Nanobody substitutions against a primase C-terminal domain

The target is a DNA primase/nucleoside triphosphatase C-terminal domain-containing protein from Arthrobacter sp. ISL-30, possibly just one domain of it. The site is a largely nonpolar helical face near the C-terminus, bordered by a strand, loops and charged side chains.

Target: MSQSRFRKFLADCIEKDGDPSVGLTPDELYGVYTSWCLIQRLEPESAKAFWAGMRANGIGPHQVNHRIVCPTLRMRGPAAADYILASQPDLI

Starting nanobody: QVQLQESGGGLVQAGGSLRLSCAASGSLTSNDVAGWYRQAPGKQREFVAISKKGFEYSAGSVKGRFTISRDNAKNTVYLQMNSLEPEDTAVYYCNVRKDGREYWGQGTQVTVSA

This is the structural model for those sequences.
């Protein structure tokens, strides 16, 4: 079920940080999700479906200091590392 | 423009520890990606550790032994290397990605003797 998949993604890849300056952009959060799907050998949900699932988990983009971020979230785990490494212009 | 200078490499016996430092000439923020890579003779450069927005991660081959950290106020990235093995012998490079550009240091030699 899509909700259990999104909960597992969040448990594996995302942690909260109480620092109000911490946050992930929508592209970062979706990017980590797609990397997590590759590791899990899953076909990623569309961005539309993903964001519906994020809203159901209380996660959404907010404007903070002229930037759009999902506040108080940090990356964690090997999928986040894969996302960061794969997004480099001159990757390994 | 960011210039990177590694230090702290050297010769160490197996089981020993080293701490590498990477001084950046420009300001680093939490949004910037900082990382460590290494290249042994005759091998391709390989990922060691990476840091972004409080996320810190080390490659499986060094997990539990090597830890990246950073002090953005000092514009410095660190690699703490514990339980060193001869297979860790390599040139270690600091890498920073900032504002869509990628920067590399000159590298520092780490040699681990049996």

Numbering is sequential along each chain, not by an antibody scheme. All structures, and every judgment of binding, are computed rather than measured. Substitutions are always in the binder and are made on the current lead, initially the starting nanobody.

The first mutant is K52G+G54Y, in CDR2. Lys52 forms a salt bridge with target Glu28 and rests on Ile84, while the Gly54 backbone hydrogen-bonds to target Arg74. The pair is predicted to lower affinity sharply. No reliable pose emerges; losing the lysine's contacts may be responsible, but the two effects cannot be separated.

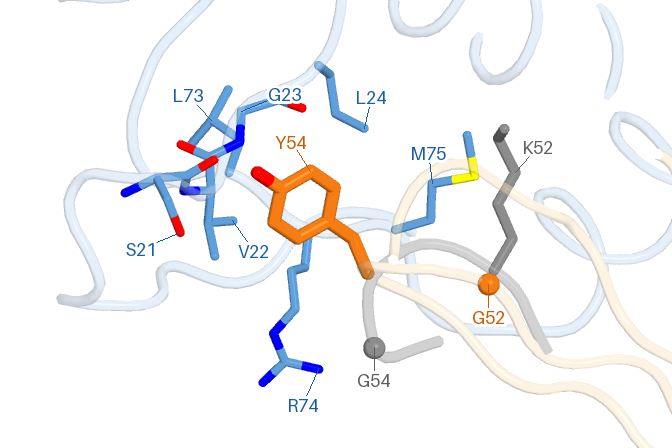
K52G+G54Y laid onto the earlier pose near target Val22, Arg74 and Met75, with old side chains gray, new ones orange and target residues blue. The close-ups each come from a single predicted structure, whose polar contacts are dashed; the text goes by what most predictions agree on, which may be fewer bonds.

In Y57L+E102T, CDR2 Tyr57 starts out lying on target Gly77, Pro78 and Ala81, and CDR3 Glu102 sits near the like-charged target Asp90. Modelled affinity falls far below the current lead's. Again the pose is uncertain. Removing a repulsion should be harmless, so suspicion falls on the lost ring.

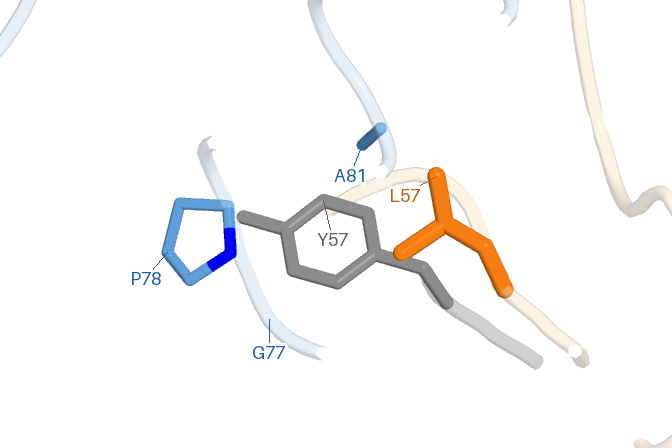
Y57L beside target Gly77, Pro78 and Ala81.

G100H alters a CDR3 glycine with no steady target contact. The binder is expected to grip about as tightly as before. The histidine only grazes target Pro89, probably too little to matter, and is not kept.

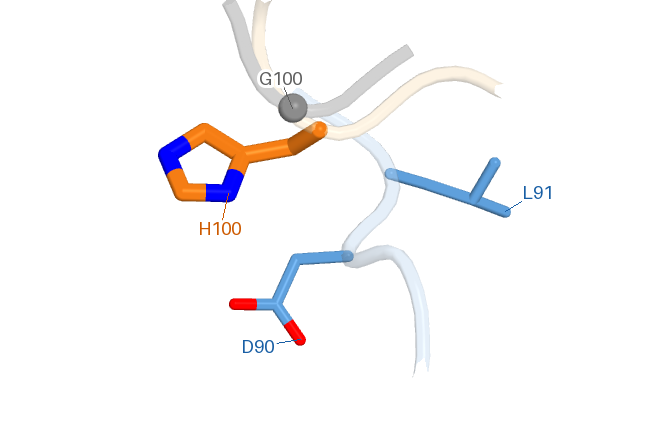
G100H near target Asp90 and Leu91.

G54F adds a side chain where only the backbone meets target Arg74. This mutant is predicted to bind more strongly and becomes the current lead. The hydrogen bond survives, and the ring settles against target Ser21, Val22 and Arg74. Covering that surface presumably outweighs the loss of binder Arg97's packing on target Ile84.

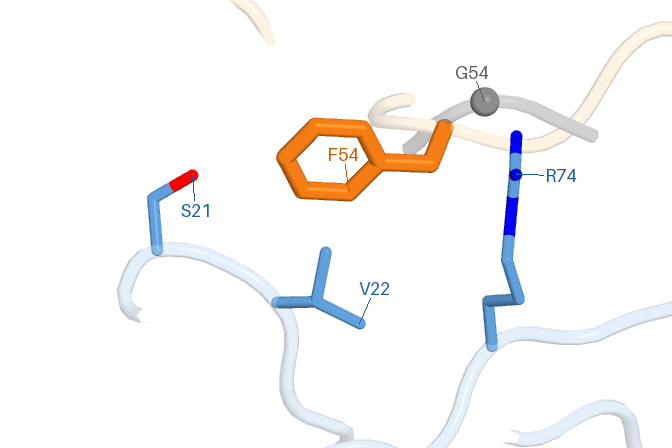
G54F with target Ser21, Val22 and Arg74.

I50L+K52Y changes two CDR2 residues. Ile50 touches target Ile84 and Leu85, and Lys52 now shows only its contact with Ile84. The computed effect is favorable, and both are carried forward. Leu50 additionally reaches target Ala81, while Tyr52 hydrogen-bonds to Glu28 and still covers Ile84. Tyrosine seems suited to this boundary between greasy and charged surface, though either substitution could supply the gain.

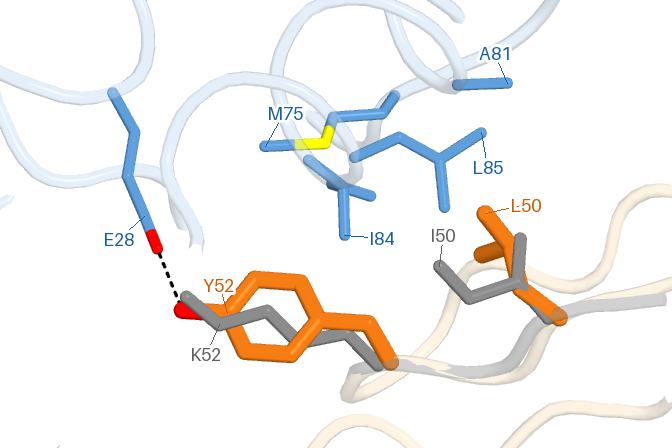
I50L+K52Y with target Glu28, Ala81, Ile84 and Leu85.

F54T+F55D+Y57A replaces three CDR2 rings: Phe54 on target Ser21 and Val22, Phe55 on Met75, Arg76, Ala80, Ala81 and Ile84, and Tyr57 on Gly77, Pro78 and Ala81. The triple is predicted to lower affinity. The pose shifts, and binder Tyr52 and Lys53 both let go of target Glu28. Thr54 keeps only Val22, Asp55 only Met75, with a hydrogen bond to its backbone, and Ala57 meets Ala80 and Ala81. Small side chains apparently cannot replace the aromatic coverage.

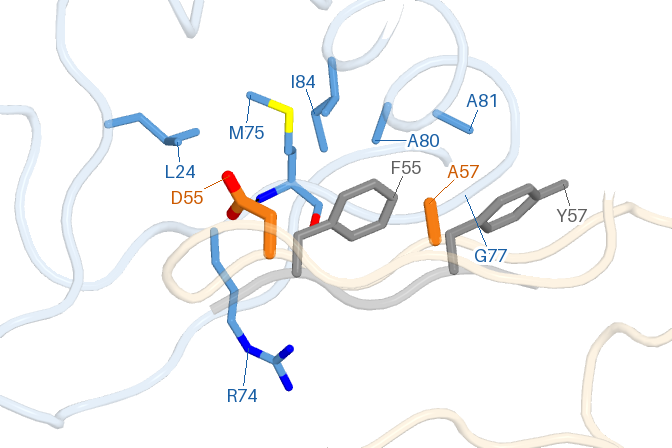
F55D and Y57A near target Met75, Ala80, Ala81 and Ile84.

Next is L50F+Y57E+R101Q. Leu50 sits on target Ala81, Ile84 and Leu85, Tyr57 covers the helix start around Pro78, and CDR3 Arg101 has no stable partner. Computed affinity drops steeply. With no trustworthy pose, crowding at 50 and a charge against nonpolar surface at 57 are only guesses.

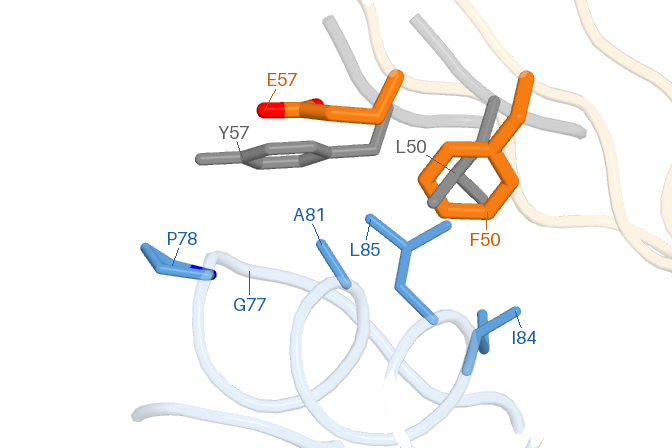
L50F and Y57E near target Pro78, Ala81, Ile84 and Leu85.

V33L+L50F+Y57S changes the same leucine and tyrosine, along with CDR1 Val33, which touches target Ile84. The binder is expected to hold far more loosely. No dependable pose is found. Two enlarged residues may compete for room around Ile84, but losing Tyr57 could be enough.

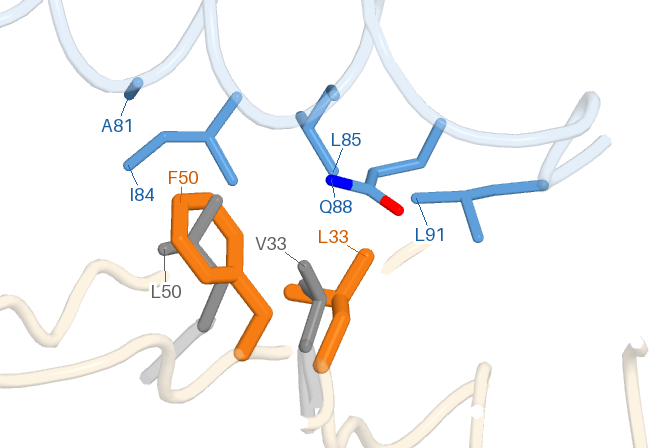
V33L and L50F near target Ala81, Ile84 and Leu85.

F55L+R97H replaces the ring spanning target Met75 to Ile84 and a CDR3 arginine that hydrogen-bonds to the target Leu85 backbone. Predicted binding is much weaker. Leu55 no longer reaches Ala81 or Ile84, binder Leu50 also loses Ile84, and His97 rests on target Gln88 without the hydrogen bond. Uncovering Ile84 is a plausible cause.

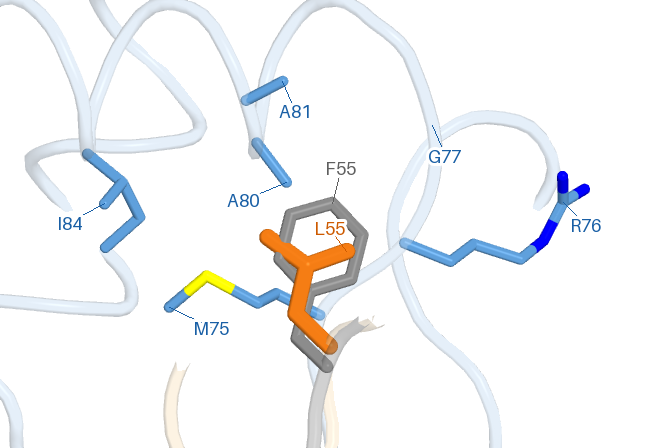
F55L among target Met75, Arg76, Ala80, Ala81 and Ile84.

In Y52V+F54Y, the outgoing Tyr52 engages target Glu28 and Ile84, and Phe54 lies on Ser21 and Val22. The modelled effect is unfavorable. Val52 keeps Ile84 but cannot hydrogen-bond to Glu28, while Tyr54 packs against Val22 and Arg74 and retains the backbone bond. Position 52 looks the likelier culprit, although Tyr54 is not tested alone.

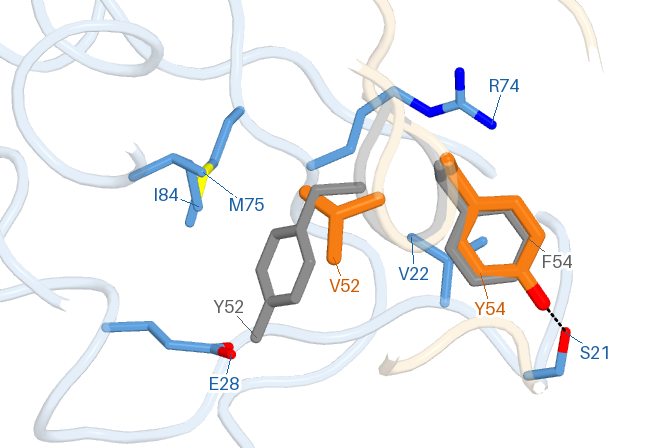
Y52V+F54Y with target Val22, Glu28, Arg74 and Ile84.

F55Y adds a hydroxyl to the ring contacting target Met75, Arg76, Ala80, Ala81 and Ile84. It is predicted to leave affinity about unchanged, so the current lead stands. The packing persists, with new hydrogen bonds to the target backbone at Gly77 and Ala81. Binder Tyr52 gains target Met75, but binder Lys53 approaches the like-charged target Arg67. That repulsion, or the cost of stripping water from the hydroxyl, may cancel the gains.

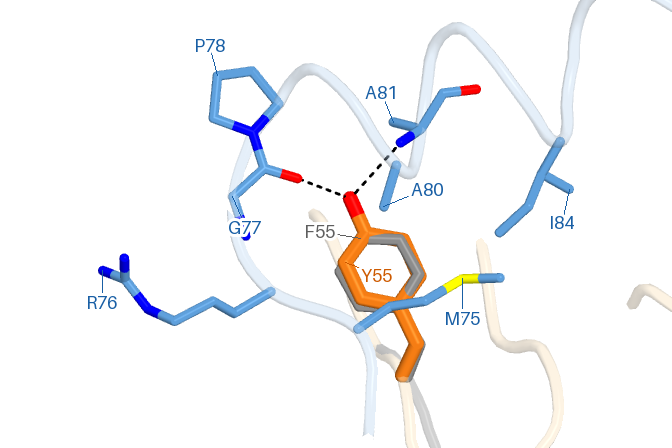
F55Y with target Met75, Gly77, Ala81 and Ile84.

F55V+R101W changes that same phenylalanine and the unengaged Arg101. Modelled affinity ends up well below the current lead's. Val55 touches only target Met75 and Ile84, and binder Tyr52 loses its bond to Glu28. Trp101 finds target Ile92, but this peripheral contact seems unable to compensate for a poorly filled center.

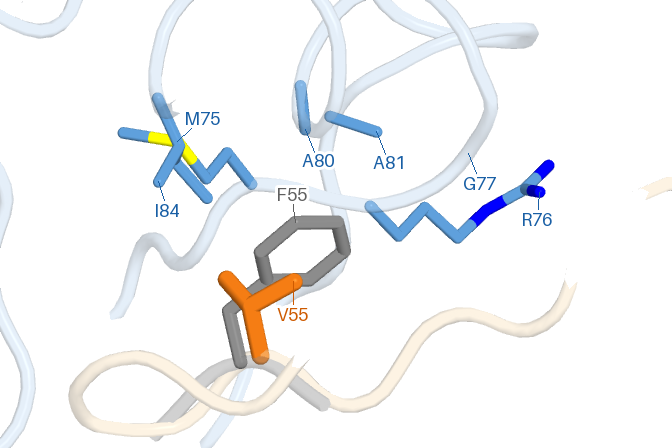
F55V near target Met75, Ala80, Ala81 and Ile84.

K53H+F54R replaces the lysine salt-bridged to target Glu28 and the ring on Ser21 and Val22. The binder is expected to grip more loosely. His53 scarcely reaches Glu28. Arg54 keeps the backbone bond and pairs with target Asp17 and Asp19, but sits close to the positive Arg74. These probably exposed salt bridges seem a poor trade for the original one and the ring's packing.

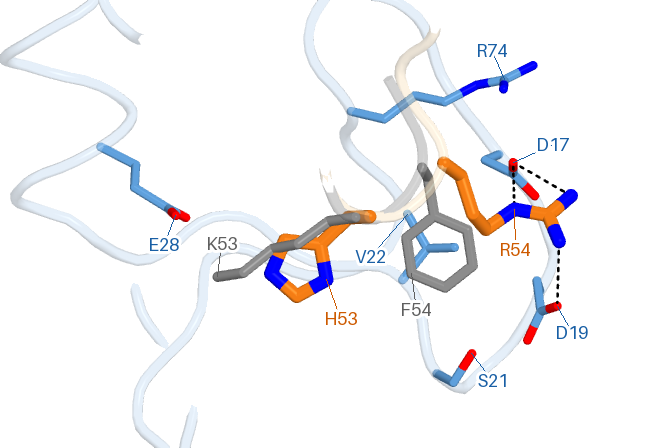
K53H+F54R with target Asp17, Asp19, Glu28 and Arg74.

Y57D changes only the tyrosine over target Gly77, Pro78 and Ala81. Binding is predicted to be far weaker. Aspartate just brushes Ala81, and the binder's framework Phe47 loses target Leu85. A short, charged side chain appears ill suited to this nonpolar patch.

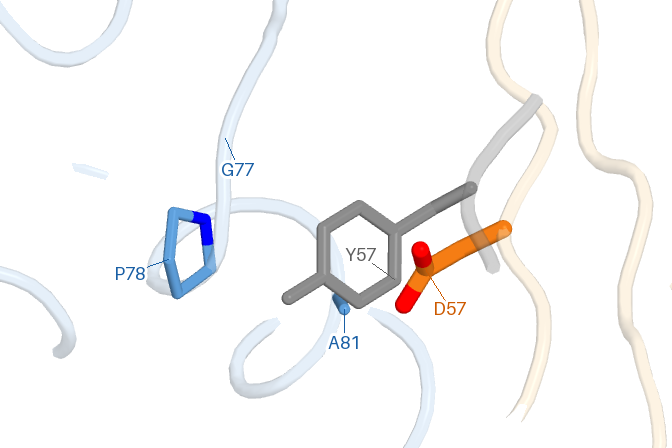
Y57D beside target Gly77, Pro78 and Ala81.

T29I+F55Y+G100H combines changes at CDR1 Thr29, which has no steady contact, Phe55, between the target's strand and helix, and Gly100, which skims target Pro89 and Leu91. The computed effect is favorable, and this becomes the current lead. Tyr55 repeats its backbone hydrogen bonds, with binder Lys53 again near target Arg67. His100 now packs against target Asp90 and bonds to its backbone, while Ile29 makes no lasting contact. F55Y and G100H were each neutral alone, the latter on an earlier design, so small gains may add up or Ile29 may act indirectly; the contacts do not settle it.

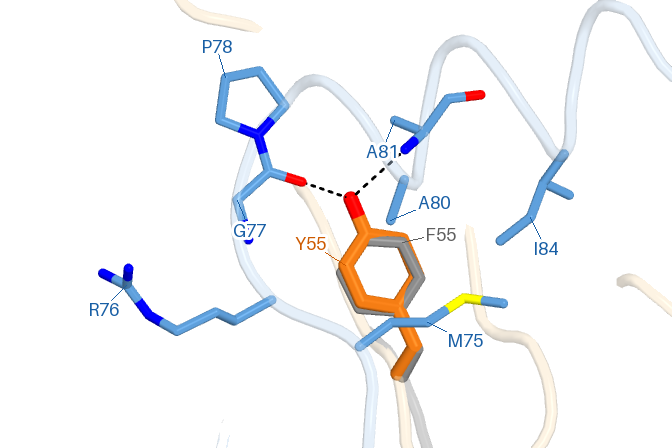
F55Y with target Arg76, Gly77, Ala80 and Ala81.

Y57M puts a flexible nonpolar side chain in place of the ring on target Gly77, Pro78 and Ala81. It is predicted to reduce affinity greatly. Methionine holds only Pro78, and binder Phe47 again loses target Leu85. Hydrophobicity alone seems insufficient; the broad, flat ring probably also steadies the neighboring framework contact.

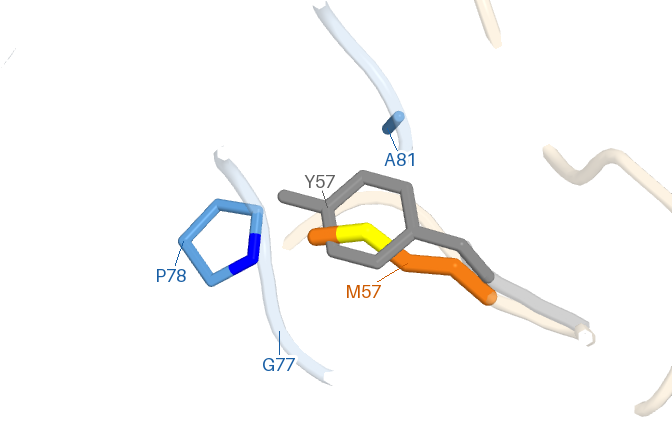
Y57M beside target Gly77, Pro78 and Ala81.

The best design overall carries T29I+I50L+K52Y+G54F+F55Y+G100H. It is predicted to bind far better than the starting nanobody, with moderate confidence in the modelled interface.

Final nanobody: QVQLQESGGGLVQAGGSLRLSCAASGSLISNDVAGWYRQAPGKQREFVALSYKFYEYSAGSVKGRFTISRDNAKNTVYLQMNSLEPEDTAVYYCNVRKDHREYWGQGTQVTVSA

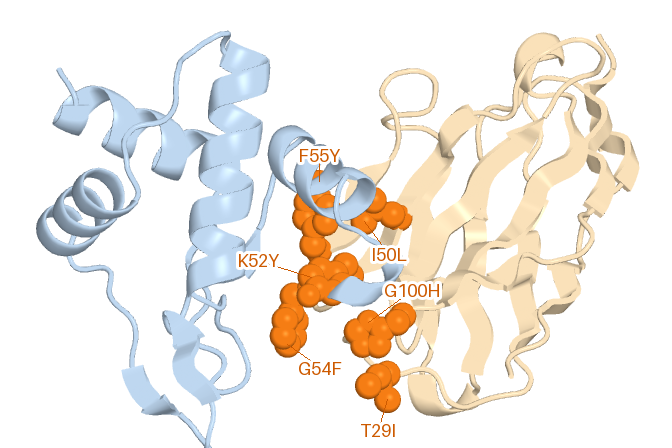
The final complex, with the target pale blue, the binder pale orange and side chains that differ from the start as orange spheres.

For this target, the predictions favor an aromatic CDR2 spread across the helix and adjoining strand. Binder position 57 wants tyrosine over target Gly77, Pro78 and Ala81, as every mutant replacing it fares worse. Position 55 takes phenylalanine or tyrosine between target Met75 and Ile84, and 54 benefits from phenylalanine against Ser21 and Val22. Binder Val33, Phe47 and Leu50 complete the nonpolar cover on target Ile84 and Leu85.

The favored polar contacts are binder Tyr52 and Lys53 to target Glu28, the backbone at 54 to target Arg74, and Arg97, perhaps helped by His100, to the target's C-terminal backbone. Avoid smaller or charged replacements for the CDR2 rings and the loss of Glu28's partners. Phenylalanine at 50 is also suspect, though it appears only alongside the loss of Tyr57.